# Substitutions in a minibinder against RuvA

The target was the Holliday junction branch migration complex subunit RuvA, from the Patescibacteria group.

Target sequence: MIAKLEGIVWDANPKFLTVGVGGVGFKVYATNETKSVAQKGANISLFTHLAVREDALDLYGFLSEEELDLFELLIGVSGIGPKTALGVLSASSPVAIRTAVASGETAHLTKVSGIGKKIADKIVLELKDKIGASGSGEALSGDIDAIEALQSLGYSHADARDALKKISKEIAKTGDRVKAALKILGK

Starting binder sequence: GPEEDAEDEELYFRAFRQGYRVAERRFPGMDPSVRMRRFLERALELARNVARRGDADREIRRMKRAQRRLYRELGLPVDESALALLDRAR

This is the structural model for those sequences.
Amino acid sequence: MIAKLEGIVWDANPKFLTVGVGGVGFKVYATNETKSVAQKGANISLFTHLAVREDALDLYGFLSEEELDLFELLIGVSGIGPKTALGVLSASSPVAIRTAVASGETAHLTKVSGIGKKIADKIVLELKDKIGASGSGEALSGDIDAIEALQSLGYSHADARDALKKISKEIAKTGDRVKAALKILGK
Amino acid sequence: GPEEDAEDEELYFRAFRQGYRVAERRFPGMDPSVRMRRFLERALELARNVARRGDADREIRRMKRAQRRLYRELGLPVDESALALLDRAR
């Protein structure tokens, strides 16, 4: 129903943003990072998911389409609701979550409040085919930090991954790989 | 050597400029100086990874020179407290 929201931050508090669009203030739940950078009076553009329940209509907003896509995958897992999925995205980057699912390693997921080993294993089990089918099952788990570093500059996961694939395996240190990838991406 | 310093500084300048442009598109109405500080907070992850490759103090100096150049190109007053965030990459 509501796929994107573009407006002015009227207010930001620990629970949600209020985004003004044409005189209407939308309450938007967001990650802690998004709330921390959303300054009152600033323009903001969010990719949104409307969660419809018998007694609530809750809007969830993300700065990137990657975050929204992963949020929607997570809420599809039995036992995971929107607030828990938002907690996962507040605690872990999209690439870290995708890598944990692809590798079967759940340590990062269990750090999230409300996610024990059983739920973390369920995330891996139920999402493995969905993430594997949409992405290559590349052995880039060693590049998690490099991908996150490149994404901090706004490069997409795909662009960061593709740049890192072009780098010689002999370049092993993460910092050297990031630097080499920047050279590729800067041209 | 001095040639490697210039090459790395140029690389960091282009990388930081690109990242700031993304921040501009995401937050077009934000005060530019506040936007730059928030960009630098996010860019710490990149800074940490690059600093680990070798001499962290040298890499941080290169990144700071690149970032000062970016402030000047954008016509923004240099925020020394924001630049100091890069020291956390050590």

All structures and effects on binding were computed from a model's assessment of the interface, not measured.

## A43E

The A43E variant was predicted to bind worse than the starting design, which remained the running best. A43, on binder helix 2, had only grazed target S152 and L153, and with glutamate there the binder could not be placed reliably. The site may have had little room for a longer, charged side chain.

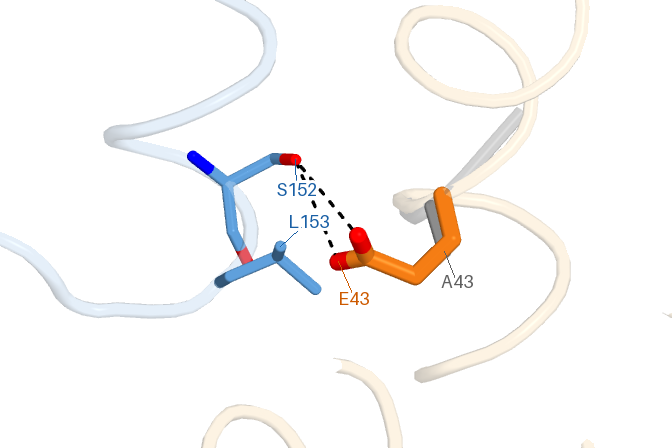
A43E beside target S152 and L153, with the old side chain gray, the new one orange and target residues blue. The close-ups each come from a single predicted structure, whose polar contacts are dashed; some don't hold up in repeat predictions, and the text doesn't count them.

## L46F

L46F improved predicted binding and became the running best. The leucine, also on helix 2, had sat against a hydrophobic patch formed by target A149, L153, V178 and L182. Phenylalanine kept those contacts and added a backbone hydrogen bond to target S152, while binder F16 came to rest on target L153. The larger ring probably filled the patch more completely.

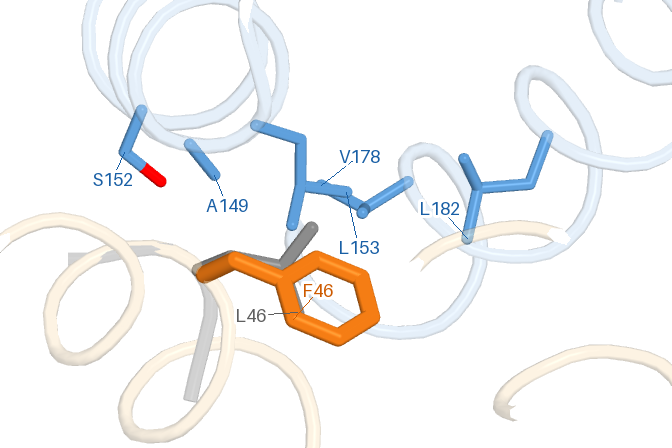
L46F among target A149, S152, L153, V178 and L182.

## F46E

With F46E, the binder was predicted to bind far worse than the running best. The ring's contacts with the hydrophobic patch gave way to a complex too uncertain to interpret. Burying a carboxylate among aliphatic side chains would strip it of water with little compensation, a likely reason for the loss.

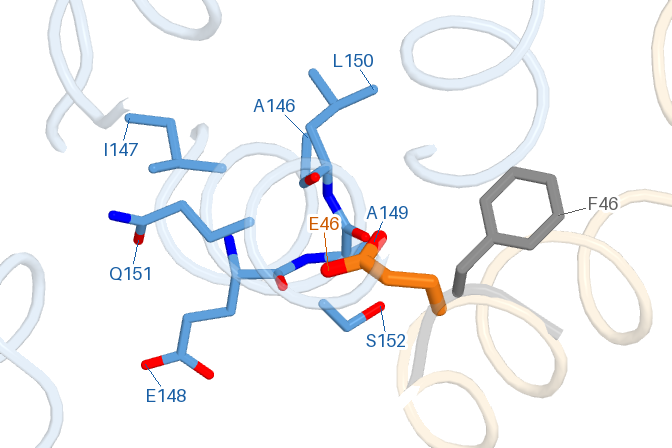
F46E laid onto the earlier design's pose, beside target residues A146 through S152.

## A43F

A43F was predicted to bind far worse. Alanine had fitted beside target S152 and L153 with minimal contact, whereas phenylalanine left no dependable binding arrangement. Since both a charged and a hydrophobic replacement had fared poorly, size looked like the shared problem.

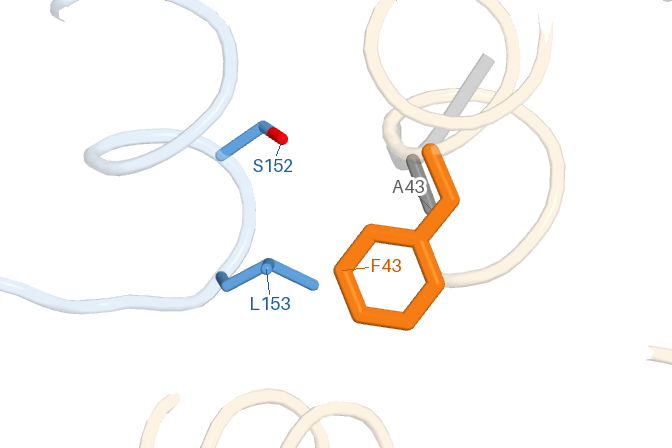
A43F next to target S152 and L153.

## G29N

Predicted binding was essentially unchanged by G29N, and glycine was retained. This residue, in the loop after binder helix 1, had only brushed target N43. Asparagine made fuller contact with it, and binder R26 settled against target L63, but the extra contacts brought no evident benefit.

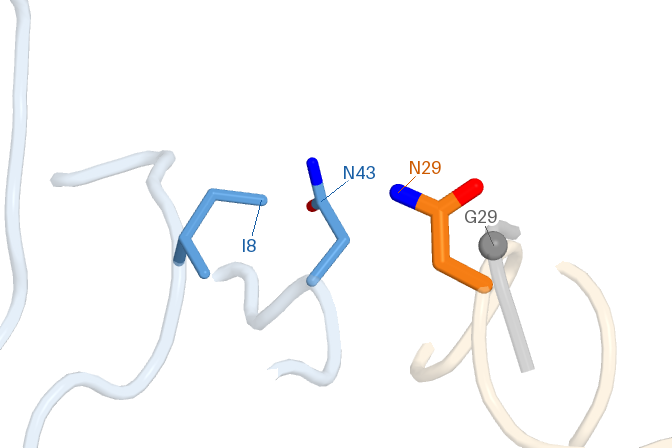
G29N with target I8 and N43.

## F46K

F46K made predicted binding far worse. Without the ring on target A149, L153, V178 and L182, the binder again had no well-defined placement. Lysine thus behaved like glutamate, suggesting that the patch disfavored charge of either sign.

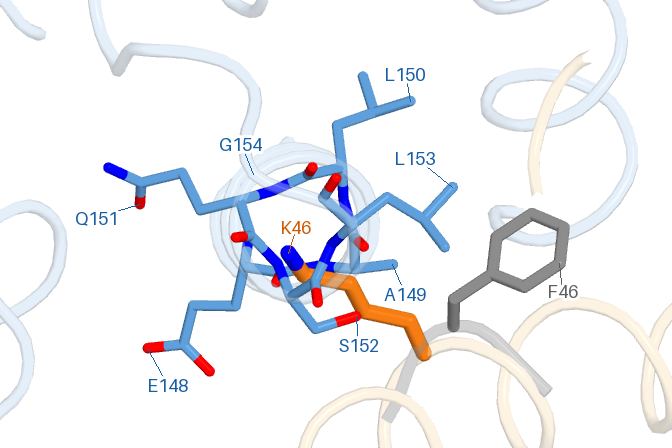
F46K superimposed on the earlier design's pose, beside target residues E148 through G154.

## N49V

The N49V variant was predicted to bind better and took over as the running best. On helix 2, valine lay against target A149 and T174, as asparagine had. Elsewhere, binder F27 reached target V37, binder R42 formed a salt bridge with target E33, and binder E45 was no longer close to the like-charged target D145. Valine plausibly suited the neighboring methyl groups better than a polar amide did, though the other shifts may have contributed.

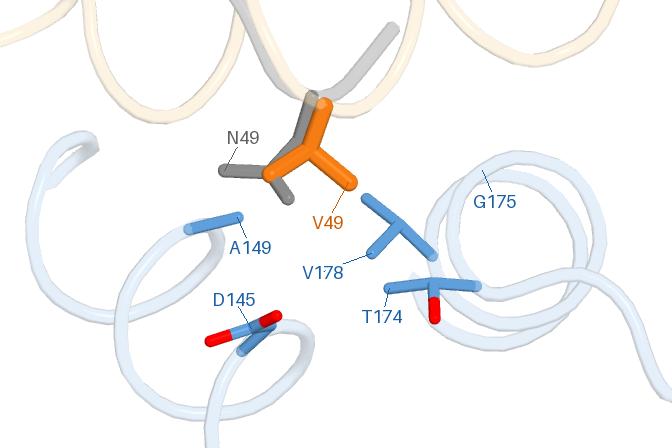
N49V among target D145, A149, T174, G175 and V178.

## M30L

M30L left predicted binding about level with the running best and was not kept. The loop methionine had skimmed target V37, while leucine leaned on target Q39 and A42. As at position 29, closer contact from this loop seemed to count for little.

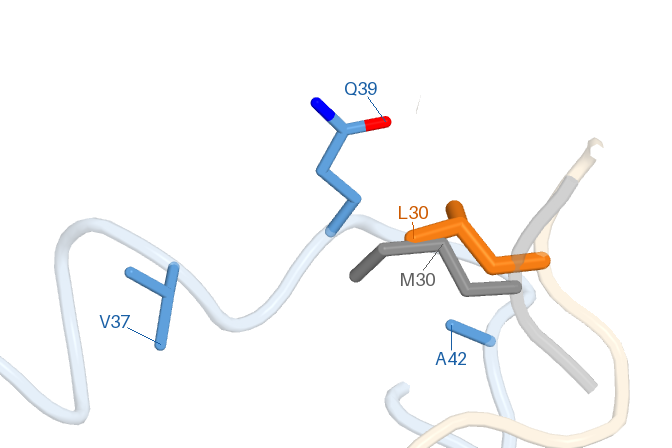
M30L near target V37, Q39 and A42.

## A15V

Far worse predicted binding followed A15V. The alanine, on helix 1, had rested directly on target L182, and the valine variant yielded no trustworthy complex. Valine branches close to the backbone, so it may have crowded a spot where the two proteins approached closely; it also favors helices less than alanine does.

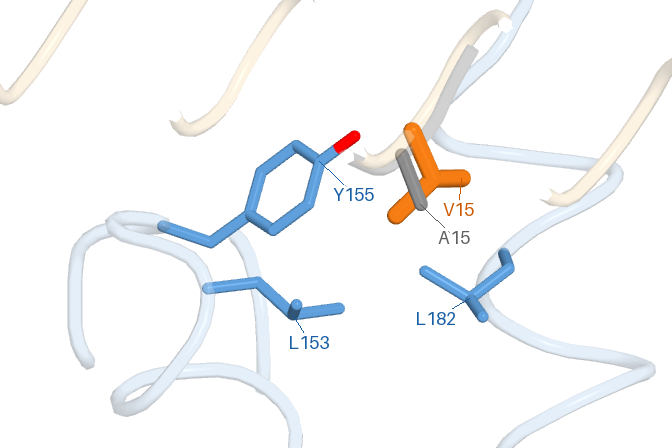
A15V facing target L153, Y155 and L182.

## F46Y

F46Y was predicted to bind far worse. Tyrosine added only a hydroxyl to the ring that had covered the target's hydrophobic patch, yet the binder lost its well-defined position. The hydroxyl may have lacked either space or a hydrogen-bonding partner there.

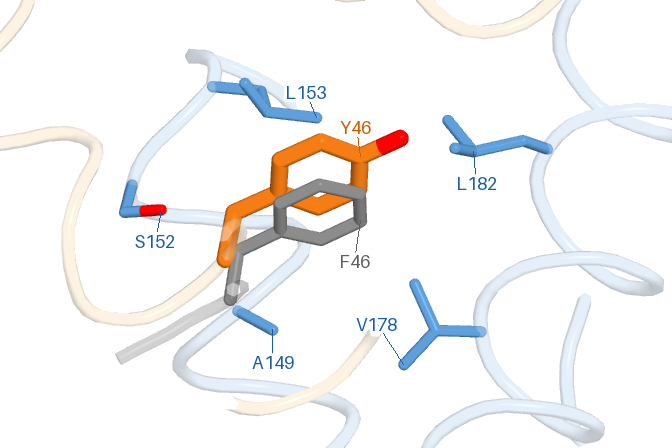
F46Y with target A149, S152, L153, V178 and L182.

## Q18H

Q18H gave better predicted binding and was carried into the running best. Both glutamine and histidine, on helix 1, lay against target Y155, so the contacts alone did not explain the gain. A flat, less flexible imidazole may have been a better partner for the tyrosine ring.

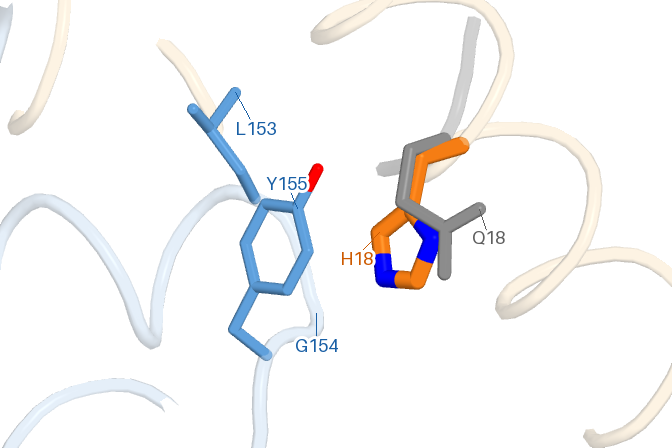
Q18H beside target L153, G154 and Y155.

## G29T

G29T made no appreciable difference to predicted binding, so the running best stood. Glycine had lightly touched target N43, and threonine made similarly faint contact with target G41, A42 and N43. Together with G29N, this suggested a tolerant, peripheral position.

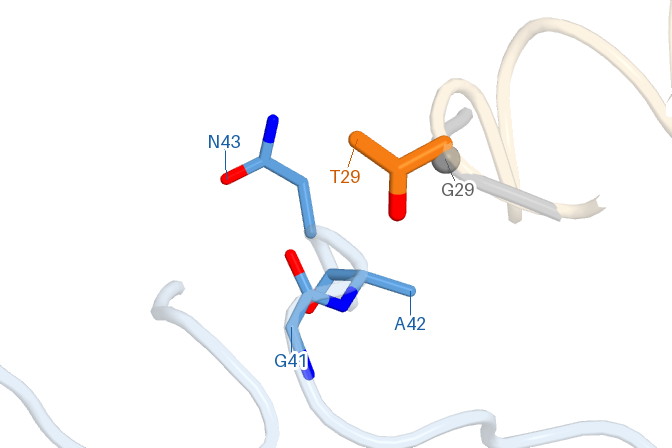
G29T near target G41, A42 and N43, with the old binder laid onto the new pose.

## R25P and R42M

Together, R25P and R42M were predicted to bind worse. Binder position 25, on helix 1, stayed in marginal contact with target S45. On helix 2, R42 had only grazed target E33, Q151 and S152 in the running best's model, and methionine grazed V37, L63 and S152. Binder P28 gained a backbone hydrogen bond to target N43 and binder E45 met target E148, but binder V50 lost its hold on target V178 and K179. Proline may have disturbed the helix, or the arginine's charge near E33 may have mattered; the pair did not separate these possibilities.

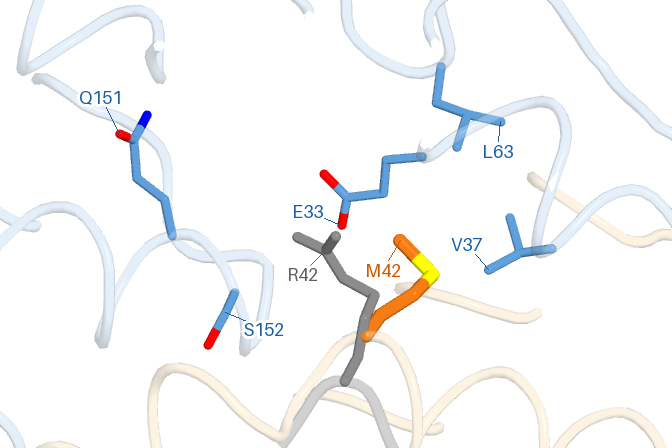
R42M with target E33, V37, L63, Q151 and S152.

## F46I

The prediction for F46I was worse binding, and phenylalanine stayed. Isoleucine still met target A149, L153, V178 and L182 and also reached L150, while binder V49 gained contact with target V178. However, the backbone hydrogen bond to target S152 disappeared. Like leucine, isoleucine seemed hydrophobic enough to hold the binder in place but a poorer match in shape than the ring.

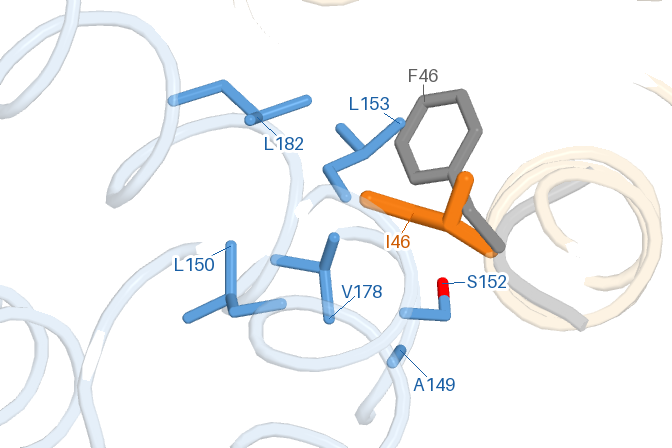
F46I among target A149, L150, S152, L153, V178 and L182.

## A43G

A43G was predicted to bind worse than the running best. Removing the methyl group erased the slight contact with target L153 and left only a faint one with S152. Glycine may also have loosened helix 2. With larger and smaller residues both disfavored, alanine appeared to balance compactness and helix stability.

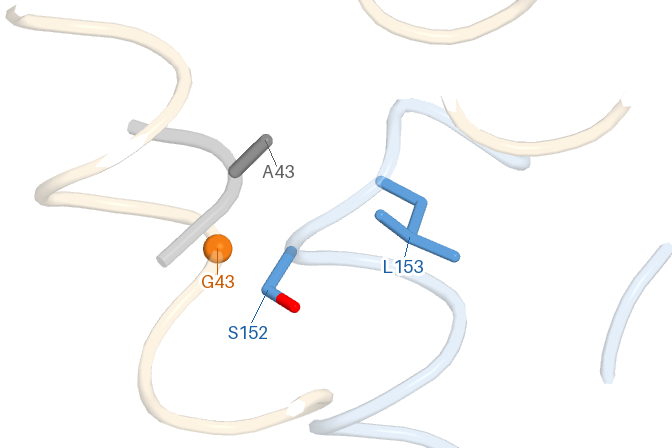
A43G beside target S152 and L153.

## H18R and R42L

Combining H18R with R42L worsened predicted binding, and neither was kept. Arginine at binder position 18 still lay on target Y155. Leucine at 42 made glancing contacts much as arginine had, exchanging target Q151 for V37, and binder P28 gained a backbone hydrogen bond to target N43. These contacts offered no clear cause. Losing the histidine ring or the positive charge near target E33 could each have contributed.

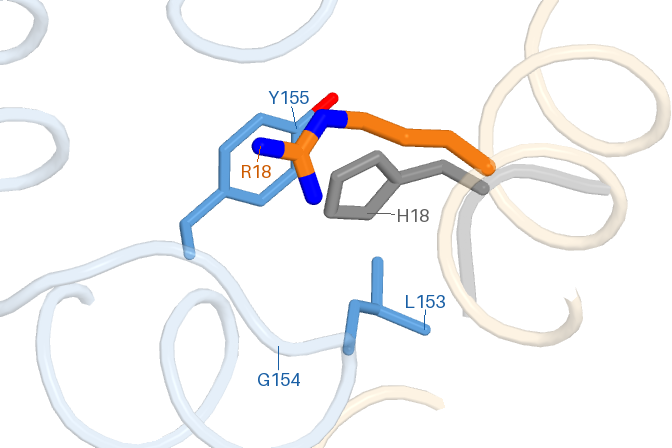
H18R next to target L153, G154 and Y155.

## E45T and V50I

The variant carrying E45T and V50I, both on helix 2, was predicted to bind better and became the running best. Binder E45 had placed its negative charge near target E148, whereas threonine nestled against E148 and S152. Binder V50 had contacted target V178 and K179, and isoleucine retained only K179. Relief of charge repulsion was a plausible explanation, but neither substitution was tested alone.

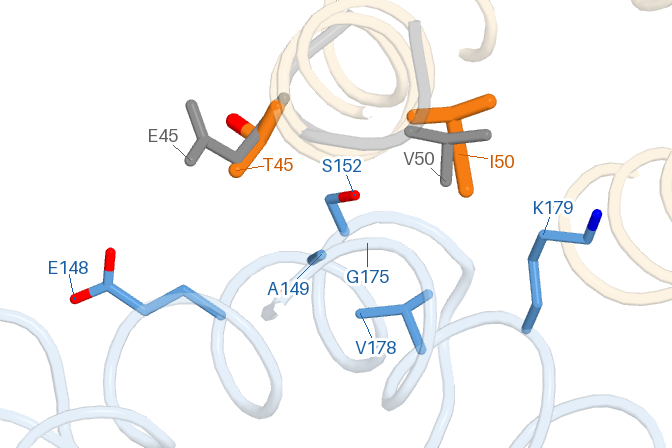
E45T and V50I with target E148, A149, S152, G175, V178 and K179.

## D8L and A15I

Predicted binding was far worse with D8L and A15I, both on helix 1. Leucine still touched target K179 but could not replace the aspartate's salt bridge, and binder L11 lost contact with that lysine. Isoleucine at 15 kept target L182 and added L153. Its bulk may have wedged the helix outward, consistent with A15V, although the missing salt bridge could also have been responsible.

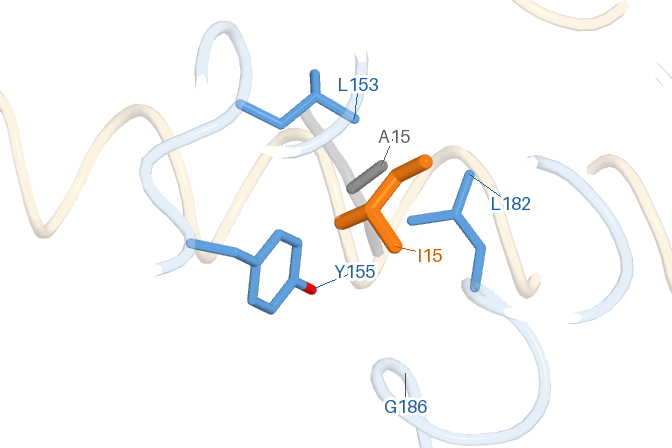
A15I facing target L153, Y155, L182 and G186.

## The design with L46F, N49V, Q18H, E45T and V50I

The best design overall carried these five substitutions and was predicted to bind far better than the start, with a confidently modelled interface.

Final binder sequence: GPEEDAEDEELYFRAFRHGYRVAERRFPGMDPSVRMRRFLERALTFARVIARRGDADREIRRMKRAQRRLYRELGLPVDESALALLDRAR

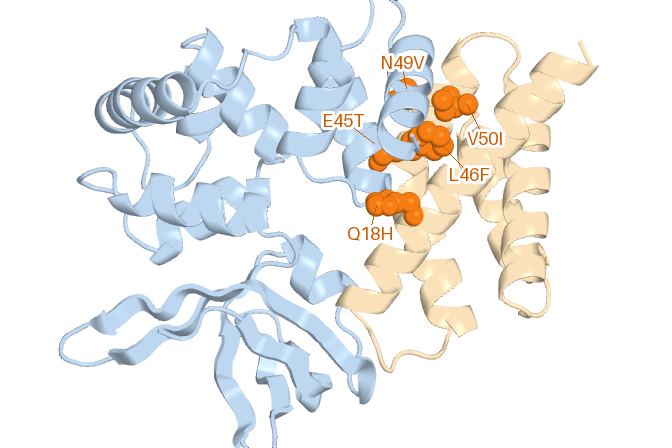
The final complex, with the target pale blue, the binder pale orange and side chains that differ from the start as orange spheres.

## What the predictions favored

The predictions centered on the target's hydrophobic patch of A149, L153, V178 and L182. Among the residues tried at binder position 46, they favored phenylalanine: aliphatic side chains did worse, and charges or a ring hydroxyl far worse. Binder L11, A15, F16 and F39 supplied further nonpolar contact with the patch, and valine was preferred to asparagine at 49. Histidine at binder position 18 was favored against target Y155.

Around this center, the best model paired opposite charges, joining binder E7, D8, R42 and R53 to target K183, K179, E33 and D176, respectively, although the R42 bridge came and went between models. A neutral threonine at binder position 45, facing target E148, was favored in combination with isoleucine at 50.

The predictions argued against enlarging binder A15 or A43, or putting glycine at 43. Substitutions at binder loop positions 29 and 30 made little difference, even when they added contacts. The gains in predicted binding came from the helices, apparently by matching the shape and polarity of the target surface.